The target is the FAD assembly factor SdhE from Dyella solisilvae.

Target sequence: MEVLRTRLRALFKGVDSGDAQAIEERRTPVLQEILLWEFGDDFRQDAQFAPMVDALDKMLDANEGFREHFSLLVRKLTQK

Starting antibody Fv, numbered sequentially along each chain: VH: QVKLQQSGAEFVKAGASVKLSCKTSGYSIEYRPMHWVKQSPGQGLEWIGEINALEDTINYNQKFKGKATLTVDKSSSTAYMHLNSLTSEDSAVYYCTSESLVTESWGQGTTVTVSS VL: DIELTQSPLSLPVSLGDQASISCTSSQSLLHGNSPYLRHWYLQKPGQSPKLLIYTDSFRFSGVPDRFSGSGSGTDFTLKISRVEAADLGIYFCSQYTYGLLTFGGGTKLEIK

Structure prediction before any mutation:
């Protein structure tokens, strides 16, 4: 978990990670880091990696409840 | 990486209560919803409810309202389910399962046996 | 209430056969293309369910590529291209939307 928090904080360098727009602008790299944390860094080379990022992105576009959960998760993981 | 460790088997009398636990490792419970699921012998899976410590919400299957109470202890990363007024119908294996955006983890199950 | 109707309830096969299991939701998605998290599990005797396929079509780590999943509308399907002895057991589907988790009734995959 601390590795994920460190990587997410790096994505928000110089900006407020509590800001909804900042989270939205960084959605894709945040999803990528979550996937790598869940499945390991070698998952970046897996054929499922890019399609999963796309599927999760579409899920967040289509489902407000999951979008709200995602935003709260990012804020919680990036706070000190 | 994510692991859910459930408490040991329970043998209890009808009318009693039981409190089951589910300890998380690999992440803190405050980041993912926790579900509780009942499996009666030879039967399918029944969702009992969800406790979401990130959003501070609890959602119950209507069938289990008044029977089950879900809580979390964030400091120990442990979820609890309290079952009251036990009957033989409550004899089952109870699972905790943790949902993420990308995957799901299951505890090993806790067997509850209710005797008259 | 959302129900998942899983079929068949029992699927006898010979080793090497193709197998197909389906689940149908009693309700459409709220937003046409608003996906549920829809998963497939295998449960062997004395064990907890193990995730096979998540989000319709993605294989969990270590799951062989003879397992495939797909979904369209209210229906989603698990296929096994060549059944092996290790694949025998009870299969469950699930459907998750915010605050509600639903399971199918199960399919026993067994030898004829």
């Amino acid at each position: 978990m601390e590795v994920l928090r460190t990587r997410l904080r790096a994505l928000f360098k110089g900006v407020d990670s509590g800001d909804a727009q900042a989270i939205e602008e960084r959605r894709t790299p945040v999803l990528q880091e979550i996937l790598l944390w869940e499945f390991g860094d070698d998952f970046r080379q897996d054929a499922q990696f890019a399609p999963m990022v796309d599927a999760l992105d579409k899920m967040l576009d289509a489902n407000e409840g999951f979008r709200e959960h995602f935003s709260l998760l990012v804020r919680k993981l990036t706070q000190k | 990486q994510v692991k859910l460790q459930q408490s040991g088997a329970e043998f209890v009398k009808a009318g009693a209560s039981v409190k089951l636990s589910c300890k998380t490792s690999g992440y803190s419970i405050e980041y993912r919803p926790m579900h509780w699921v009942k499996q009666s012998p030879g039967q399918g899976l029944e969702w009992i409810g969800e406790i979401n410590a990130l959003e501070d919400t609890i959602n119950y299957n209507q069938k289990f309202k008044g029977k089950a109470t879900l809580t979390v202890d964030k400091s120990s990363s442990t979820a609890y389910m309290h079952l009251n007024s036990l009957t033989s119908e409550d004899s089952a294996v109870y699972y905790c399962t943790s949902e993420s955006l990308v995957t799901e983890s299951w505890g090993q199950g806790t067997t509850v046996t209710v005797s008259s | 209430d959302i129900e998942l109707t899983q079929s068949p309830l029992s699927l006898p096969v010979s080793l090497g056969d193709q197998a197909s299991i389906s689940c149908t939701s009693s309700q459409s998605l709220l937003h046409g293309n608003s996906p549920y998290l829809r998963h497939w599990y295998l449960q062997k005797p004395g064990q907890s369910p193990k995730l096979l396929i998540y989000t319709d079509s993605f294989r969990f780590s270590g799951v062989p590529d003879r397992f495939s999943g797909s979904g369209s509308g209210t229906d989603f399907t698990l296929k096994i291209s060549r059944v092996e002895a290790a694949d025998l057991g009870i299969y469950f589907c699930s459907q998750y939307t915010y605050g509600l988790l639903t399971f199918g009734g199960g399919t026993k995959l067994e030898i004829k």

All structures and binding outcomes here are computed, and only experiment could confirm them.

## Candidate 1: heavy 55, light 34

The first candidate has glutamine in place of heavy Glu55, which hydrogen-bonds to target His69 and lies against Leu72, and lysine in place of light Ser34, which grazes target Ala62 and Asn63. By the model, it is far less likely to bind than the starting design. Gln55 keeps only Leu72 and Lys34 finds no stable partner, so losing His69 may contribute.

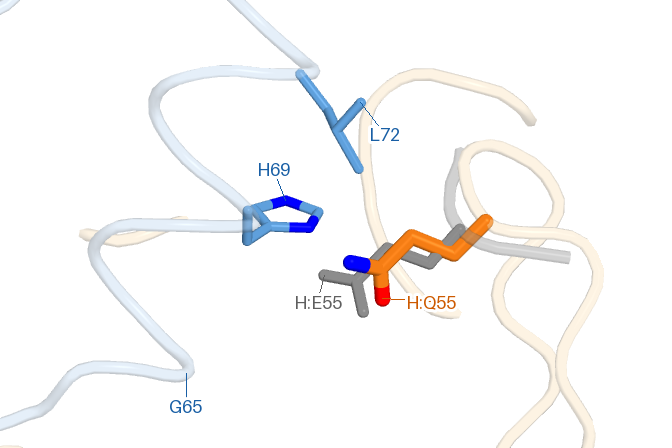
Glutamine (orange) in place of heavy Glu55 (gray), with target Gly65, His69 and Leu72 (blue). Each close-up shows one of several predicted models, with close polar atoms joined by dashes; only those that persist from model to model count as bonds in the text.

## Candidate 2: heavy 104, light 37

Isoleucine goes in place of heavy Glu104, which has no lasting target contact, and phenylalanine in place of light Leu37, which rests on target Met59 and Phe66. The model finds binding more likely, making this the running best. Ile104 stays clear of the target, while Phe37 keeps both partners. A larger ring may fill this hydrophobic patch better, though either substitution could be responsible.

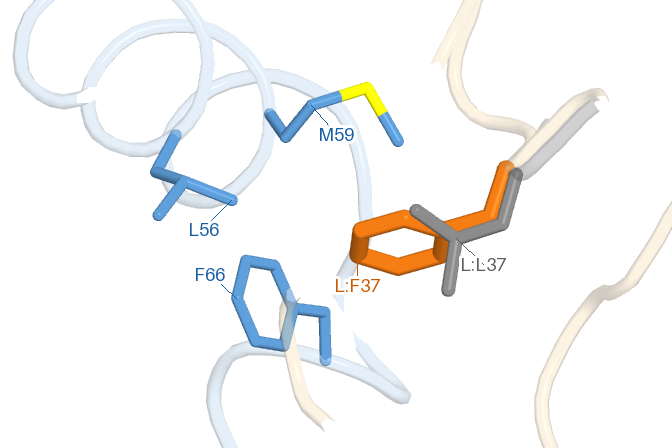
Phenylalanine in place of light Leu37, with target Leu56, Met59 and Phe66.

## Candidate 3: heavy 32, light 98

Heavy Arg32 forms a salt bridge with target Glu38, and light Tyr98 lies against target Phe66 and His69. With tyrosine in place of Arg32 and glutamate in place of Tyr98, predicted binding becomes less likely. Tyr32 trades the bridge for target Leu73, and Glu98 disengages, plausibly because a carboxylate suits the aromatic surface poorly.

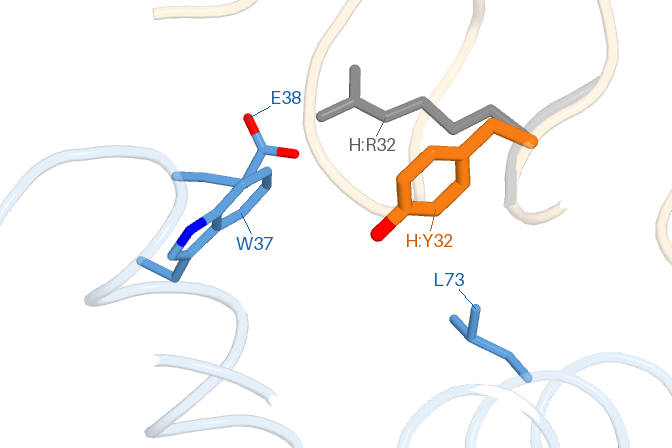
Tyrosine in place of heavy Arg32, with target Trp37, Glu38 and Leu73.

## Candidate 4: heavy 27 and 54

Valine appears in place of both heavy Tyr27, which touches target Trp37, and heavy Leu54, which touches target His69, Leu72, Leu73 and Lys76. This candidate is more likely to bind, by the model, and becomes the running best. Val27 adds target Met1, while Val54 and heavy Glu30 both release Lys76. Compact side chains may fit more easily, but the contacts do not clearly explain the gain.

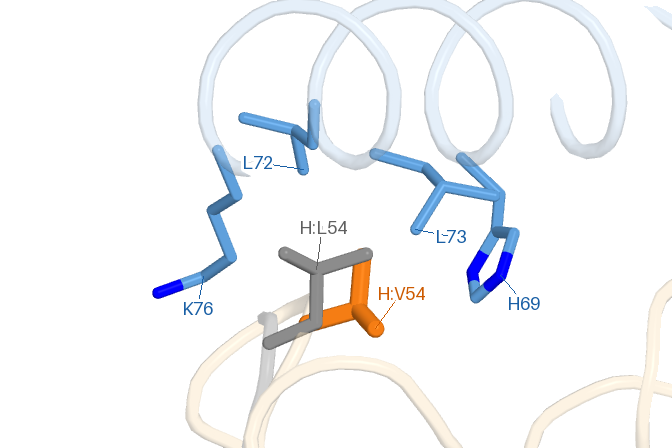
Valine in place of heavy Leu54, with target His69, Leu72, Leu73 and Lys76.

## Candidate 5: light 32 and 35

The light chain takes lysine in place of Gly32, which has no stable contact, and alanine in place of Pro35, which meets target Asn63 and Phe66. The modelled chance of binding is about the same, and neither substitution is kept. Lys32 remains free, while Ala35 retains both partners and adds a backbone hydrogen bond to Asn63, suggesting that proline is dispensable.

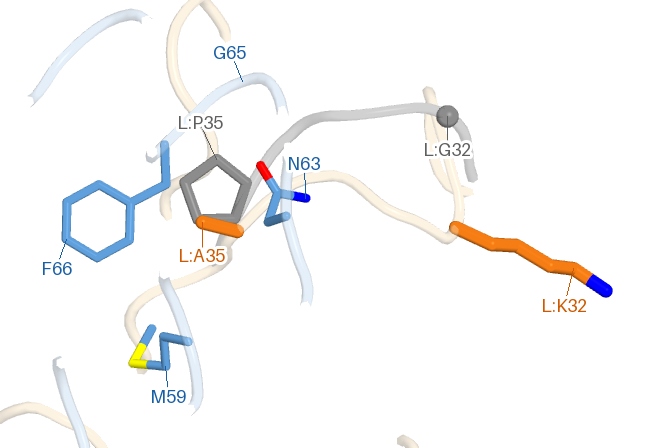
Alanine in place of light Pro35 and lysine in place of light Gly32, with target Met59, Asn63, Gly65 and Phe66.

## Candidate 6: heavy 52, light 59

Here serine stands in place of heavy Asn52, which brushes target His69, and leucine in place of light Arg59, whose backbone hydrogen-bonds to target Gln48. Binding is about as likely by the model, so the running best stands. Ser52 makes no lasting contact, and Leu59 preserves the bond, which needs no particular side chain.

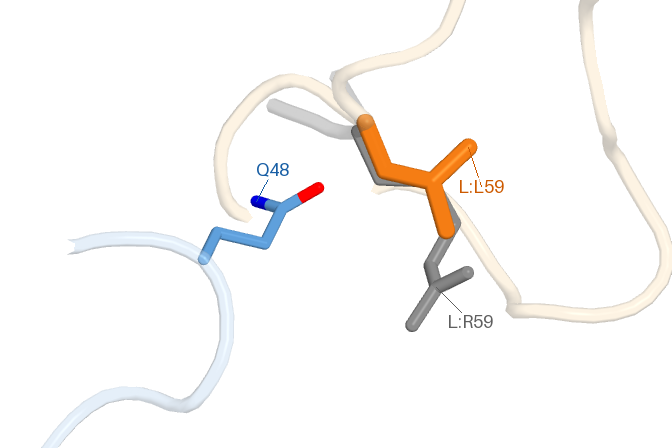
Leucine in place of light Arg59, with target Gln48.

## Candidate 7: heavy 27, 55 and 100, light 98

The heavy chain receives methionine in place of Val27 (on target Met1 and Trp37), leucine in place of Glu55 (on target His69 and Leu72) and asparagine in place of Ser100 (grazing target Glu38). Arginine goes in place of light Tyr98 (on target Phe66 and His69). The model makes binding far less likely. Met27 keeps its partners and Asn100 hydrogen-bonds to Glu38, but Leu55 cannot hydrogen-bond to His69, Arg98 disengages and heavy Arg32 loses its salt bridge. Any of these losses could matter.

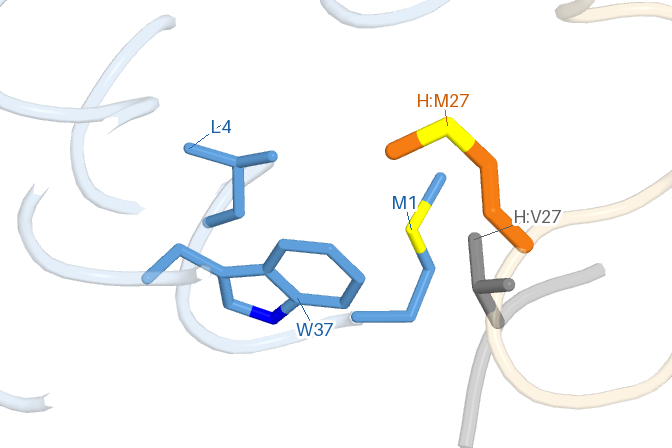
Methionine in place of heavy Val27, with target Met1, Leu4 and Trp37.

## Candidate 8: light 36 and 58

Light Tyr36 skims target Met59, while light Phe58 nestles against target Gln48, Pro51, Met52 and Ala55. Tryptophan in place of Tyr36 and tyrosine in place of Phe58 give a candidate the model finds less likely to bind. Trp36 reaches target Gly65, Phe66 and His69, but neighbouring Pro35 loses contacts. Tyr58 hydrogen-bonds to the Pro51 backbone and leaves Ala55, perhaps because its hydroxyl displaces the ring.

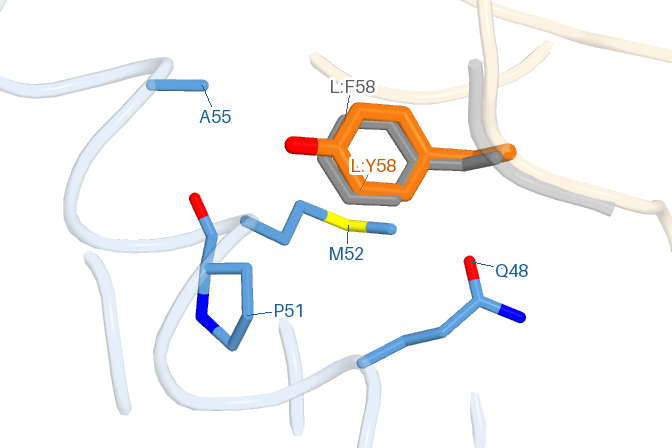
Tyrosine in place of light Phe58, with target Gln48, Pro51, Met52 and Ala55.

## Candidate 9: heavy 26, 31 and 101, light 98

The heavy substitutions are valine in place of Gly26 (grazing target Trp37), asparagine in place of Tyr31 (on target Met1, Leu73, Lys76 and Leu77) and isoleucine in place of Leu101 (on target Ile34, Phe66, Phe70 and Leu73). Phenylalanine goes in place of light Tyr98 (on target Phe66 and His69). Binding is predicted to be less likely. Val26 settles on Trp37 and Phe98 keeps both partners, but Asn31 retains only Leu77 and Ile101 loses Leu73. Reduced hydrophobic coverage is a plausible cause.

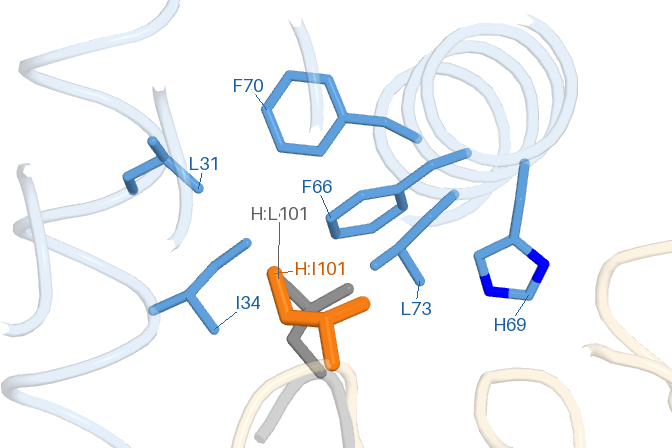
Isoleucine in place of heavy Leu101, with target Ile34, Phe66, Phe70 and Leu73.

## Candidate 10: light 57 and 98

Threonine is put in place of light Ser57, which brushes target Gln48, and isoleucine in place of light Tyr98, on target Phe66 and His69. The computed likelihood of binding hardly changes, and the running best remains. Both keep their contacts, suggesting that position 98 needs hydrophobic bulk more than a ring.

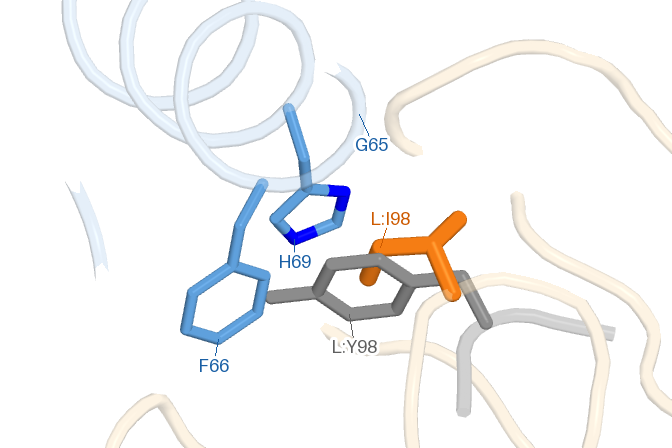
Isoleucine in place of light Tyr98, with target Gly65, Phe66 and His69.

## Candidate 11: light 55 and 58

This candidate carries valine in place of light Thr55, which grazes target Met59, and lysine in place of light Phe58, on target Gln48, Pro51, Met52 and Ala55. It is less likely to bind, by the model. Val55 reaches Met52, while Lys58 abandons all four partners for a salt bridge with target Asp46, which probably cannot repay the lost packing.

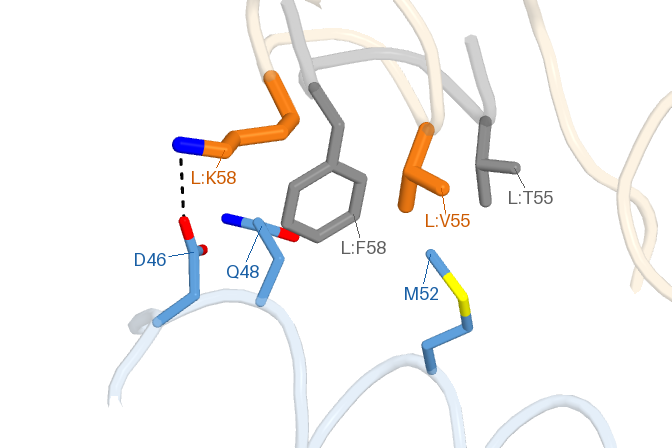
Lysine in place of light Phe58 and valine in place of light Thr55, with target Asp46, Gln48 and Met52 and the earlier binder overlaid on the new pose.

## Candidate 12: heavy 102, light 98

Heavy Val102 sits among target Leu35, Phe39, Met52 and Leu56, and light Tyr98 against target Phe66 and His69. With glutamate in place of Val102 and asparagine in place of Tyr98, modelled binding is far less likely. No reliable complex emerges. Burying a charge in the valine's hydrophobic pocket is probably costly, although Asn98 may contribute.

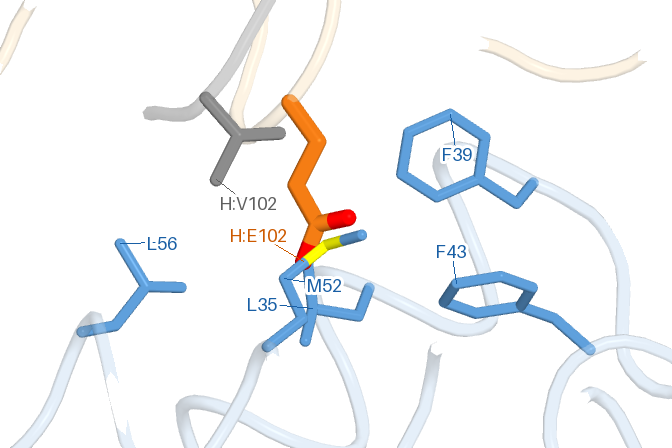
Glutamate in place of heavy Val102, overlaid on the earlier pose, with target Leu35, Phe39, Met52 and Leu56.

## Candidate 13: heavy 101, light 34

Alanine comes in place of heavy Leu101, which contacts target Ile34, Phe66, Phe70 and Leu73, and proline in place of light Ser34, which skims target Asn63. The model judges binding less likely. Ala101 only grazes target Leu56 and Phe66, presumably leaving the pocket underfilled. Pro34 remains peripheral, though its neighbours lose contacts.

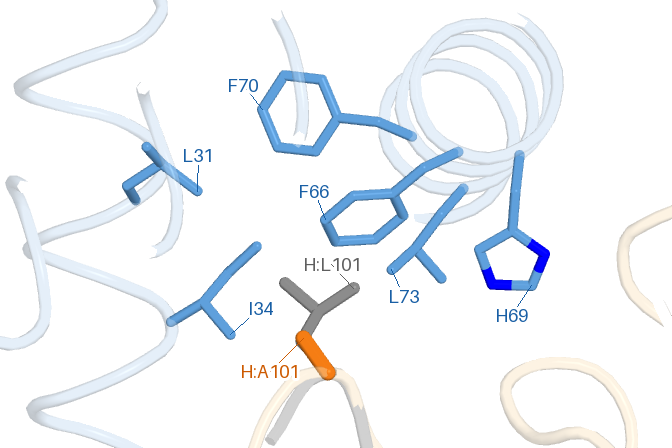
Alanine in place of heavy Leu101, with target Ile34, Phe66, Phe70 and Leu73.

## Candidate 14: heavy 27, light 34

The substitutions are isoleucine in place of heavy Val27, on target Met1 and Trp37, and arginine in place of light Ser34, which brushes target Asn63. By the model, binding is about equally likely, and neither is retained. Ile27 keeps both partners and Arg34 makes only glancing contact, so both sites appear tolerant.

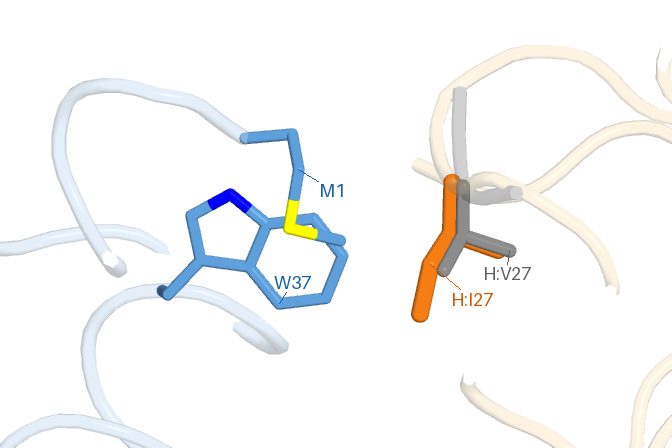
Isoleucine in place of heavy Val27, with target Met1 and Trp37.

## Candidate 15: light 35 and 58

Tyrosine goes in place of light Pro35, on target Asn63 and Phe66, and isoleucine in place of light Phe58, on target Gln48, Pro51, Met52 and Ala55. The result is less likely to bind in the model. Tyr35 trades Phe66 for target Met59 and gains a backbone hydrogen bond to Asn63. Ile58 misses Ala55, so it may cover this surface less fully than phenylalanine.

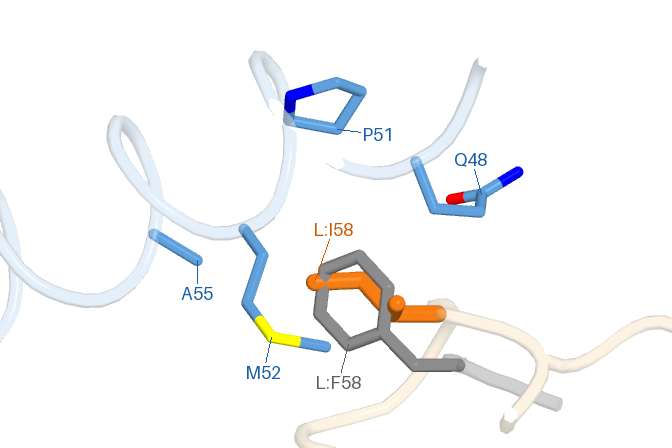
Isoleucine in place of light Phe58, with target Gln48, Pro51, Met52 and Ala55.

## Candidate 16: heavy 33, 53, 55 and 99

The heavy chain takes threonine in place of Pro33 (on target His69), asparagine in place of Ala53 (grazing target Lys76), lysine in place of Glu55 (hydrogen-bonded to His69 and touching target Leu72) and glutamine in place of Glu99 (without stable contact). Binding becomes more likely by the model, and all four enter the running best. Thr33, Asn53 and Gln99 touch little or nothing. Lys55 still lies along His69 and Leu72, forms a salt bridge with target Glu68 and hydrogen-bonds to the target Gly65 backbone, while heavy Asn52 takes over the His69 bond. This network may explain the gain, though no substitution is isolated.

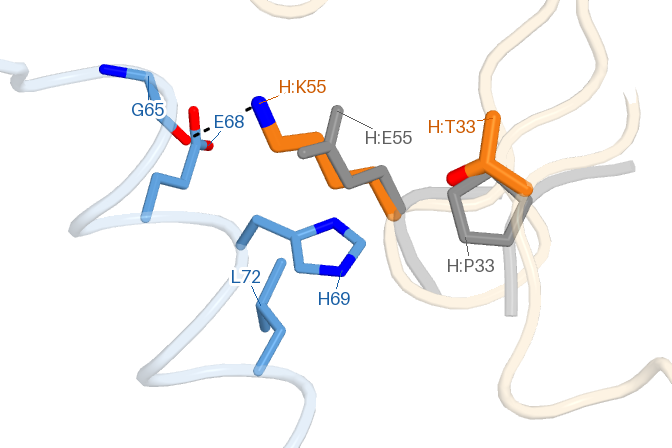
Lysine in place of heavy Glu55 and threonine in place of heavy Pro33, with target Gly65, Glu68, His69 and Leu72.

## Candidate 17: heavy 101, light 59

Asparagine stands in place of heavy Leu101, among target Ile34, Phe66, Phe70 and Leu73, and leucine in place of light Arg59, whose backbone bonds to target Gln48. The model finds this far less likely to bind and yields no trustworthy pose. Since Leu59 was tolerated in candidate 6, the polar amide in a hydrophobic pocket is the likelier cause.

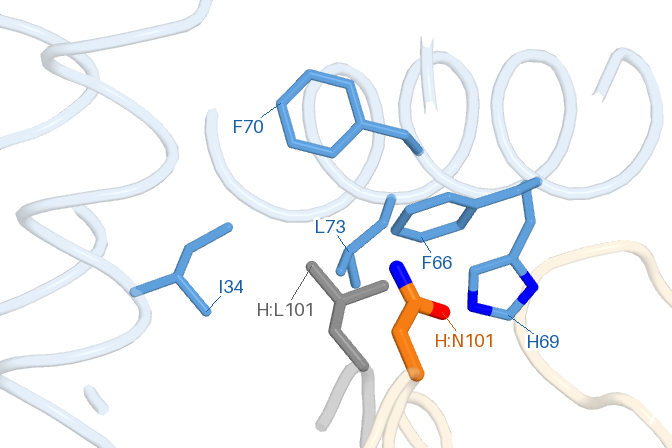
Asparagine in place of heavy Leu101, overlaid on the earlier pose, with target Ile34, Phe66, Phe70 and Leu73.

## Candidate 18: heavy 103, light 34

Heavy Thr103 hydrogen-bonds to target Glu38 and touches Phe39, while light Ser34 skims target Ala62. Phenylalanine in place of Thr103 and methionine in place of Ser34 make predicted binding less likely. Met34 stays marginal. Phe103 keeps Phe39 but loses the hydrogen bond, and its bulk may unseat heavy Leu101 and Val102, which both shed contacts.

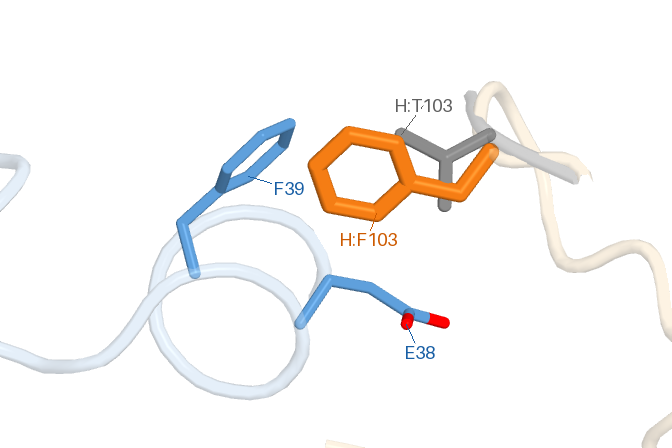
Phenylalanine in place of heavy Thr103, with target Glu38 and Phe39.

## What the predictions favor

The best design is candidate 16, which also carries the substitutions of candidates 2 and 4. By the model, it is far more likely to bind than the starting design, and its interface is confidently predicted.

Final sequence: VH: QVKLQQSGAEFVKAGASVKLSCKTSGVSIEYRTMHWVKQSPGQGLEWIGEINNVKDTINYNQKFKGKATLTVDKSSSTAYMHLNSLTSEDSAVYYCTSQSLVTISWGQGTTVTVSS VL: DIELTQSPLSLPVSLGDQASISCTSSQSLLHGNSPYFRHWYLQKPGQSPKLLIYTDSFRFSGVPDRFSGSGSGTDFTLKISRVEAADLGIYFCSQYTYGLLTFGGGTKLEIK

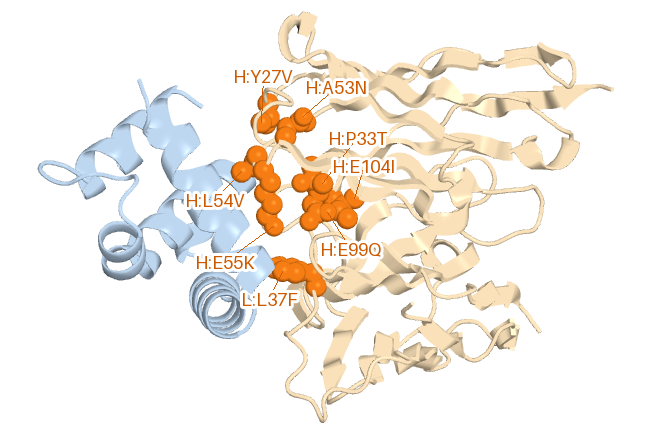
The final complex, with the target pale blue, the binder pale orange and side chains that differ from the start as orange spheres.

The predictions favor a hydrophobic core, with heavy Leu101 against target Ile34, Phe66, Phe70 and Leu73, and heavy Val102 against target Leu35, Phe39 and Leu56. Around it, they favor light Phe37 on target Met59 and Phe66, light Phe58 on target Pro51, Met52 and Ala55, a sizeable hydrophobic residue at light 98, and heavy Tyr31 across target Met1, Leu73 and Leu77. Compact valines suit heavy 27 and 54. Polar groups are favored where they have partners, as with heavy Lys55 at target Glu68, heavy Asn52 at target His69 and heavy Thr103 at target Glu38.

Although every substitution was tested alongside others, the pattern argues against polar or charged residues at heavy 101 and 102, charge at light 98, shrinking heavy 31 or 101, enlarging heavy 103, and replacing light Phe58.